Variants of a minibinder against a Ramlibacter surface-adhesin protein E-like domain

The target is the surface-adhesin protein E-like domain-containing protein from Ramlibacter.

Target sequence: MRLRALLHAAALAVAASALPAQADDWVSYGQSENGSYYFDRATLRTDGDRKRVWRLFALKAPRGDGVQSGKALIEFNCKAETFRYLRTMYYSGPMGQGRYVGGAKEQSTEPVGPGTMIGELARRVC

Starting binder sequence: MIRDSPFFDRADRKILEWHRLLDRFARVTGNRAEAARLLQELDDFQMRLFSPDTEEELEAVRRELAEKTRFYRDLRRRLA

The two are predicted to dock like this:
Amino acid sequence: MRLRALLHAAALAVAASALPAQADDWVSYGQSENGSYYFDRATLRTDGDRKRVWRLFALKAPRGDGVQSGKALIEFNCKAETFRYLRTMYYSGPMGQGRYVGGAKEQSTEPVGPGTMIGELARRVC
Amino acid sequence: MIRDSPFFDRADRKILEWHRLLDRFARVTGNRAEAARLLQELDDFQMRLFSPDTEEELEAVRRELAEKTRFYRDLRRRLA
Repeated sequence: MRLRALLHAAALAVAASALPAQADDWVSYGQSENGSYYFDRATLRTDGDRKRVWRLFALKAPRGDGVQSGKALIEFNCKAETFRYLRTMYYSGPMGQGRYVGGAKEQSTEPVGPGTMIGELARRVC
Repeated sequence: MIRDSPFFDRADRKILEWHRLLDRFARVTGNRAEAARLLQELDDFQMRLFSPDTEEELEAVRRELAEKTRFYRDLRRRLA
């Protein structure tokens, strides 16, 4: 009998049966002088004018505070042309790897600015 | 959206505490490989937690949160 499999089967069943099948589907949407930007296509959700998606940035080199990558859940209002960060997580390695460095909770709604990386993401998901 | 309920606020606080606990686990035990594995698992859960669109997905997240709560309670006790 699979005692350890029963415990992991419960976890696997939860992961496999109730949530998106793919954990990651990072699609590049741009680059800056400092790094590369991706959104997780499998996490894109639409509710009316609102779009919600996980975004990853990956810096070429670690910052002075030790961050080299970060994930953020971003909510756009495509009609109002605004966005806000709902959750952020920062990591010491590339592509969400390494030690967890810190995070932030929901931030204020802001306008989507022209010529910004958030604007590029808005064009892709809105 | 479902995200703004009191359930998600409580879950978010637990996740922050568990990140701190994993940092402590790594320092106390020296087992950085296991800490990294648990961190990845926790971050994957966090992405699922803020992404449910159906009642079935929400229920699965609630069950997983309960399982993780027991797991991290046990981990905290072992580090006491």

All structures and effects on binding are plausible estimates from a structure prediction model, and none has been measured.

The first design carries L39Y and scores about level with the starting sequence. Leu39, in binder helix 2, rests against target Tyr100, whereas the tyrosine only grazes target Gly98 and Arg99. The binder shifts, and its Asp23 meets target Arg99. The larger ring appears to trade one contact for another, and the start remains the parent sequence.

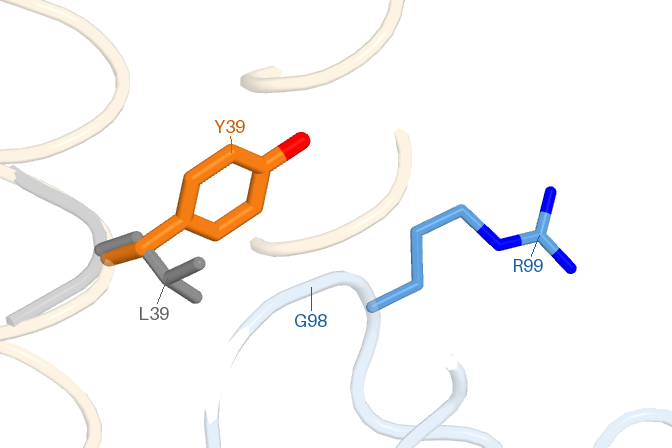
L39Y near target Gly98 and Arg99, with the old binder laid onto the new pose, the old side chain in gray, the new one in orange and target residues in blue. Dashes in these pictures mark polar contacts in a single prediction; some don't hold up in repeat predictions, and the text doesn't count them.

With M47E+E56N, computed binding goes down sharply, and the binder can no longer be placed reliably. Met47 in helix 2 lies against target Trp26 and Trp54, while Glu56 in helix 3 has no lasting target contact. A carboxylate facing two tryptophans is the likelier cause, although the mutations are not tested separately.

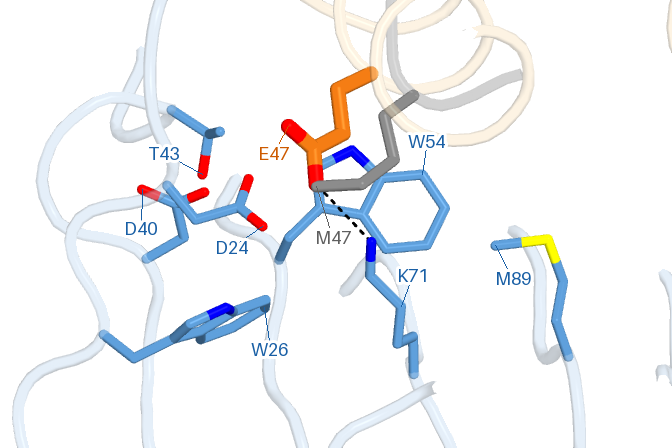
M47E with target Trp26, Asp40, Trp54 and their neighbors.

H19M+P52D scores below the parent sequence. Binder His19, in helix 1, leans on target Tyr100, and the binder's loop residue Pro52 lightly brushes target Arg52. An aspartate could in principle pair with that arginine, but the design has no dependable pose, so the loss cannot be traced to either mutation.

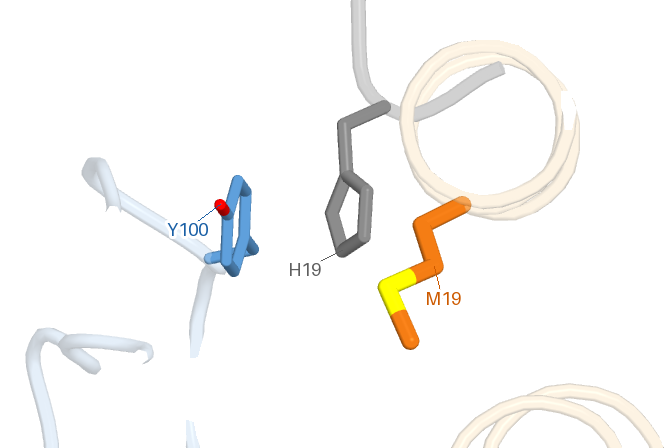
H19M beside target Tyr100.

M1H leaves computed binding essentially unchanged. The binder's N-terminal methionine touches target Asp47, and the histidine finds no regular partner. The pose moves, bringing binder Arg3 near the similarly charged target Arg52. The contact with Asp47 thus seems to contribute little.

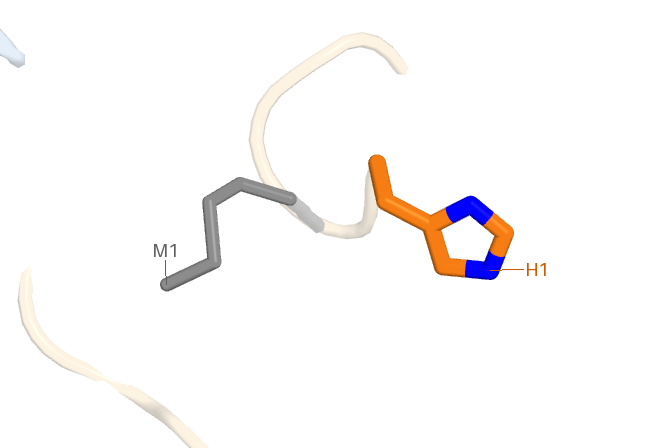
M1H, with the old binder superimposed on the new pose.

M1E likewise gives neither a predicted gain nor a loss. The contact with target Asp47 again disappears as the binder shifts, and the glutamate forms no stable replacement. Since hydrophobic, aromatic and acidic side chains fare alike, position 1 appears permissive in this background, and Met1 stays.

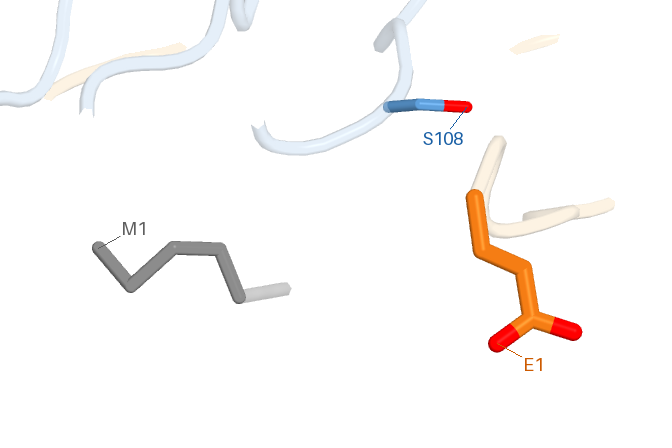
M1E near target Ser108, with the old binder superimposed on the new pose.

The R63Y design scores on a par with the parent sequence. Neither arginine nor tyrosine at this helix 3 position engages the target consistently, which probably explains the indifference. A salt bridge appears elsewhere, between binder Asp23 and target Arg99, without evident benefit, and the mutation is not kept.

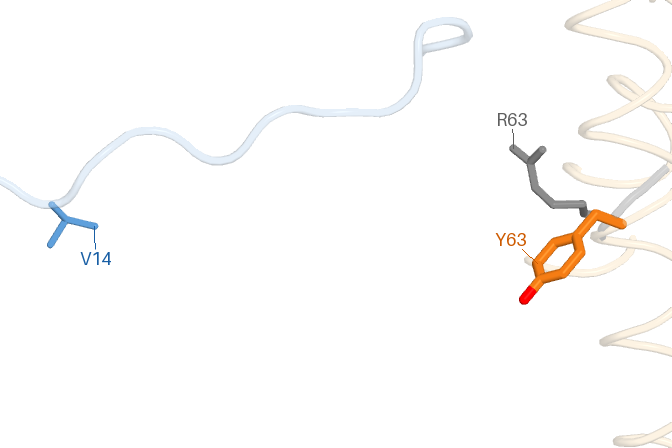
R63Y with target Val14.

L39H+E57Q produces a predicted loss and leaves the binding mode uncertain. It replaces the binder leucine next to target Tyr100 with a more polar ring and neutralizes Glu57, a helix 3 residue without a steady partner. Poorer hydrophobic contact at position 39 is possible, but tyrosine is tolerated there, and a contribution from the lost charge cannot be excluded.

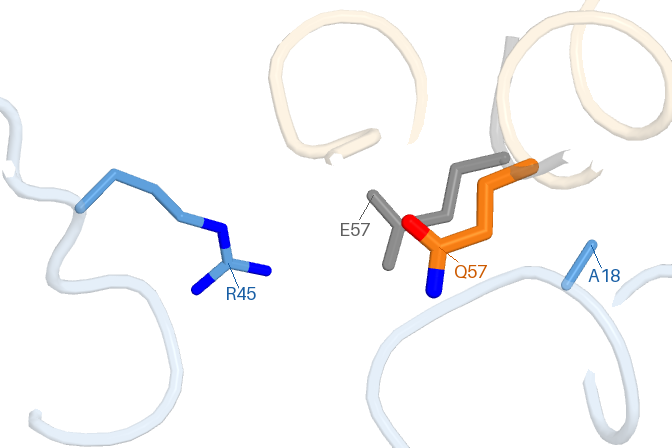
E57Q with target Ala18 and Arg45, the variant overlaid on the parent pose.

With H19S, computed binding goes up greatly. Where His19 simply rests on target Tyr100, Ser19 both touches that residue and hydrogen-bonds to its backbone. The binder settles into a new pose in which its Asp12 also contacts and hydrogen-bonds to Tyr100, although its Arg3 approaches target Arg52. The small hydroxyl side chain probably lets helix 1 fit more closely along this target loop. This design becomes the parent sequence.

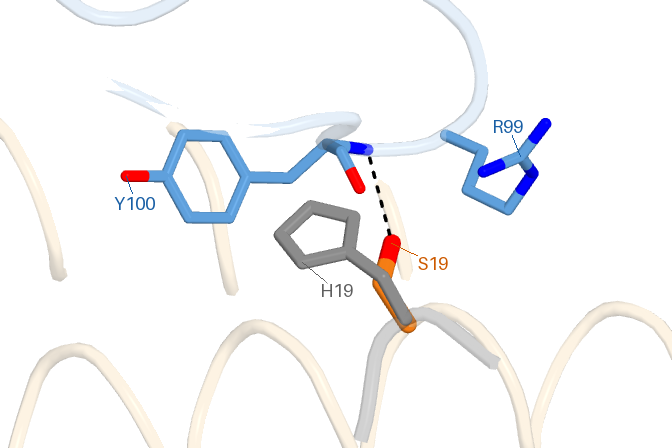
H19S with target Arg99 and Tyr100, the old binder superimposed on the new pose.

S19D+F50V scores far below the new parent sequence and yields no trustworthy complex. The aspartate puts a charge where the binder's serine meets the backbone of target Tyr100. The valine removes the helix 2 ring that lies against target Trp54, Arg87 and Met89, and is probably too short to reach across them. Either change could account for the result.

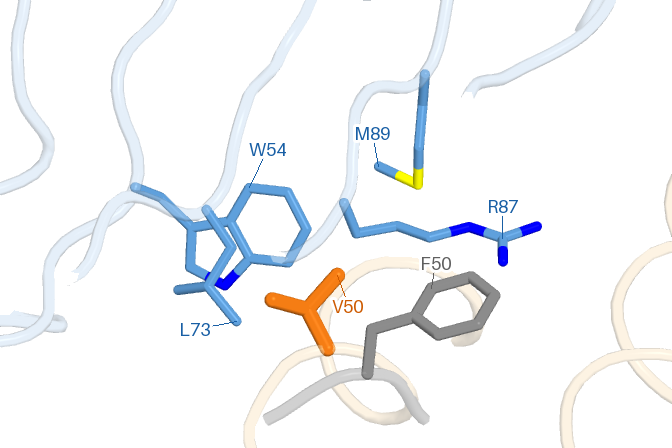
F50V with target Trp54, Leu73, Arg87 and Met89, the variant overlaid on the parent pose.

S5E+F50Y brings a large predicted gain. Binder Ser5 has no steady partner, but Glu5, at the start of helix 1, forms a salt bridge with target Arg87 despite lying near target Glu106. Tyr50 keeps the phenylalanine's contacts with target Trp54, Arg87 and Met89. Binder Asp9 now pairs with Arg87 too, and binder Met1 reaches target Arg52. Binder Asp4 is no longer close to Glu106, while binder Arg3 leaves target Arg52 and Leu86 for the vicinity of Arg87. Better charge pairing around Arg87 is a plausible explanation, but neither mutation is isolated. Both pass into the parent sequence.

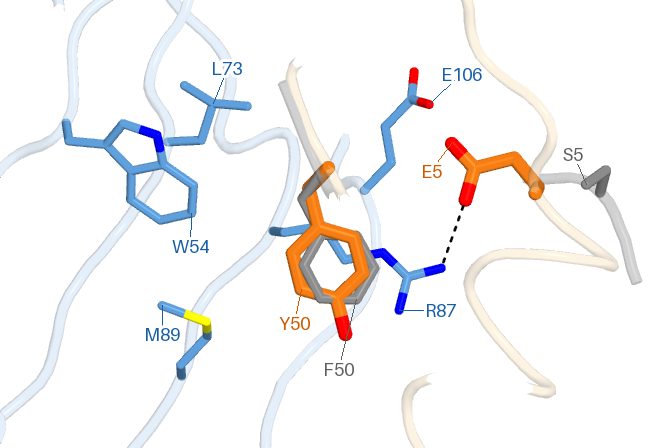
S5E+F50Y with target Trp54, Leu73, Arg87, Met89 and Glu106.

Computed binding falls steeply with Q46E. Gln46, in binder helix 2, sits against target Met89 and Tyr100 and hydrogen-bonds to target Tyr91, whereas the glutamate design has no well-defined pose. The two side chains have nearly the same shape, so the likely problem is chemical: glutamate cannot donate a hydrogen bond, and its charge is costly to remove from water.

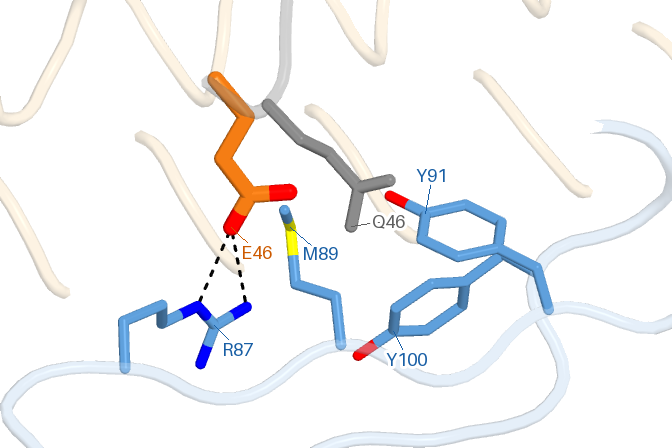
Q46E among target Arg87, Met89, Tyr91 and Tyr100.

A large predicted loss follows R3V+L39M. Val3 removes a positive binder charge from beside target Arg87 and makes no persistent contact of its own. Met39 lies more fully against target Gly98 and Arg99 than the leucine does. Both changes look harmless locally, yet the salt bridge from binder Asp9 to Arg87 is lost. That may contribute, but the contacts do not clearly explain so large an effect.

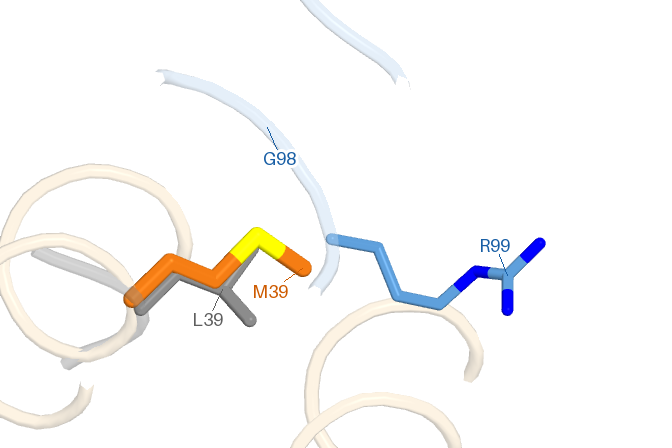
L39M beside target Gly98 and Arg99.

R20E scores about the same as the parent sequence and is not retained. Reversing this helix 1 charge near target Arg99 might seem favorable, but both side chains only skim that residue, and no salt bridge forms. Binder Arg3 picks up target Leu86, and the hydrogen bond from binder Ser19 to the target Tyr100 backbone, absent in the current parent, reappears without apparent advantage.

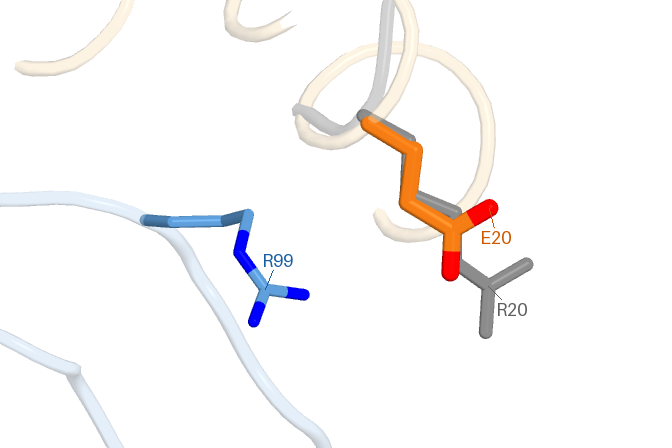
R20E beside target Arg99.

For L16K+A26G, computed binding goes down heavily, and no reliable placement emerges. Leu16 in helix 1 fits against target Tyr100 and Val101, a largely nonpolar surface that should suit lysine poorly. Binder Ala26 has no regular target contact, but glycine there could destabilize the same helix. The two effects cannot be separated.

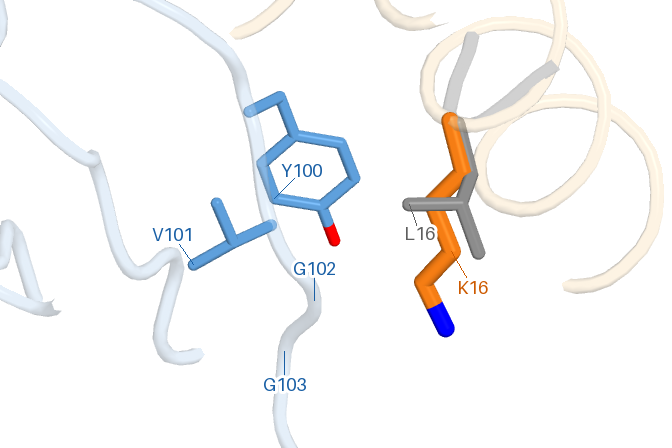
L16K with target Tyr100 through Gly103, the variant overlaid on the parent pose.

S19Y+M47Y scores far below the parent sequence, even though both tyrosines reach the target. Binder Tyr19 still touches target Tyr100. Binder Tyr47 keeps target Trp54 and Lys71 but exchanges Trp26 for Thr43 and Met89. New salt bridges join binder Arg3 to target Glu106 and binder Asp12 to target Arg87, while binder Asp43 and Gln46 lose their packing against target Tyr91 and Tyr100, respectively. One or both bulky rings may disturb the central fit more than the added charge pairs can offset.

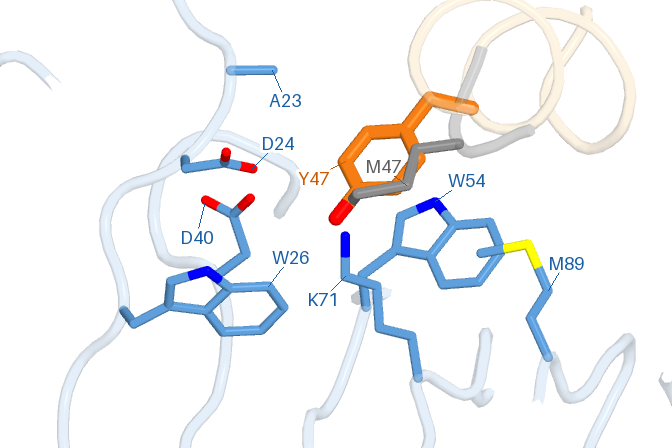
M47Y with target Trp26, Trp54, Lys71, Met89 and their neighbors.

D43S gives a predicted gain. Asp43, in binder helix 2, forms a salt bridge with target Lys71 and both touches and hydrogen-bonds to target Tyr91. Serine preserves the Tyr91 interactions, holds Lys71 through a hydrogen bond, and adds another to the backbone of target Gly96. The bond from binder Ser19 to the target Tyr100 backbone also returns. A compact hydroxyl that can both donate and accept appears to suit this site better than a carboxylate, and the mutation joins the parent sequence.

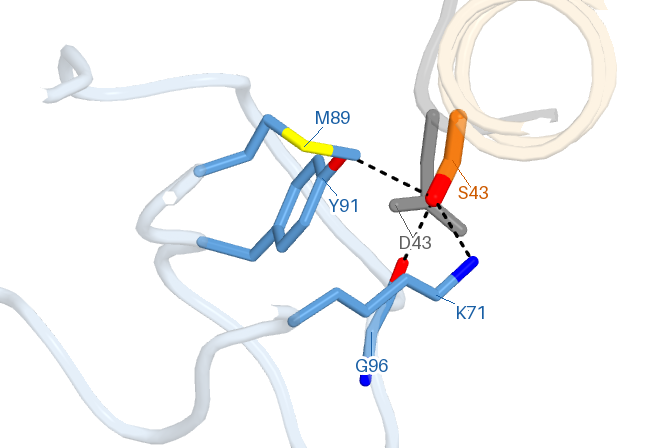
D43S with target Lys71, Met89, Tyr91 and Gly96.

Computed binding holds steady with D23E. Either acid at this helix 1 position lies against target Arg99 and forms a salt bridge with it, presumably because the flexible arginine accommodates the extra methylene. Binder Leu16 loses contact with target Val101 at no evident cost, and Asp23 is kept.

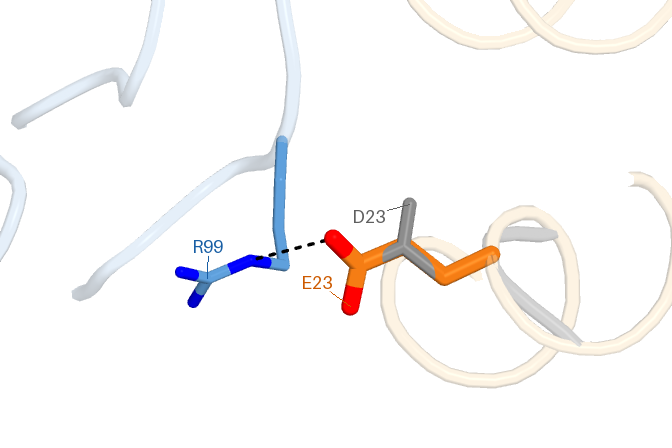
D23E beside target Arg99.

The best design overall is S5E+H19S+D43S+F50Y, which scores far above the starting sequence and has a confidently predicted interface.

Final binder sequence: MIRDEPFFDRADRKILEWSRLLDRFARVTGNRAEAARLLQELSDFQMRLYSPDTEEELEAVRRELAEKTRFYRDLRRRLA

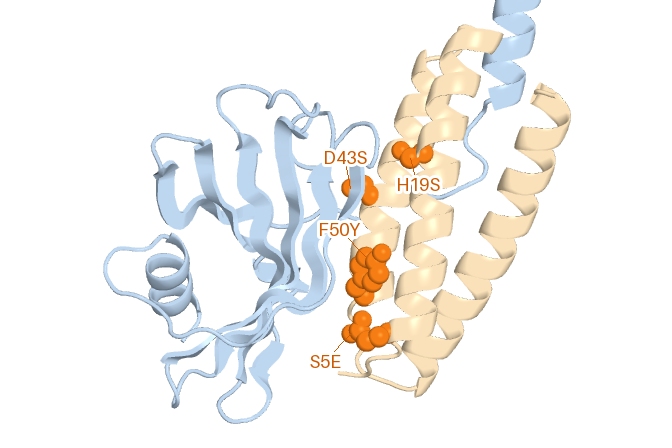
The final complex, with the target in pale blue, the binder in pale orange and side chains that differ from the start as orange spheres.

The predictions favor a binder that meets the target loop from Gly96 to Tyr100 with small hydroxyl side chains. Serine at binder positions 19 and 43 reaches the backbone of this loop, and each is supported by a single-mutation comparison. Binder Asp12 and the hydrophobic Leu16 add contacts with target Tyr100, and position 46 favors a neutral amide among target Met89, Tyr91 and Tyr100. Further along helix 2, the preferred designs have a flexible, nonpolar methionine at 47 against target Trp26 and Trp54, and an aromatic ring at 50 against target Trp54, Arg87 and Met89.

Around this center, the modelled interface pairs binder acids with target bases: Glu5 with Arg87, Asp9 with Arg87 and Lys105, either acid at 23 with Arg99, and Asp53 with Arg45 and Arg52. The substitutions tried at binder positions 1, 20 and 63 make little difference, and no replacement of Leu39 appears in an improved design. The predictions most clearly disfavor a negative charge at 46. On the weaker evidence of paired mutations, they also argue against charges at 16, 19 and 47, bulky rings at 19 and 47, and a small side chain at 50.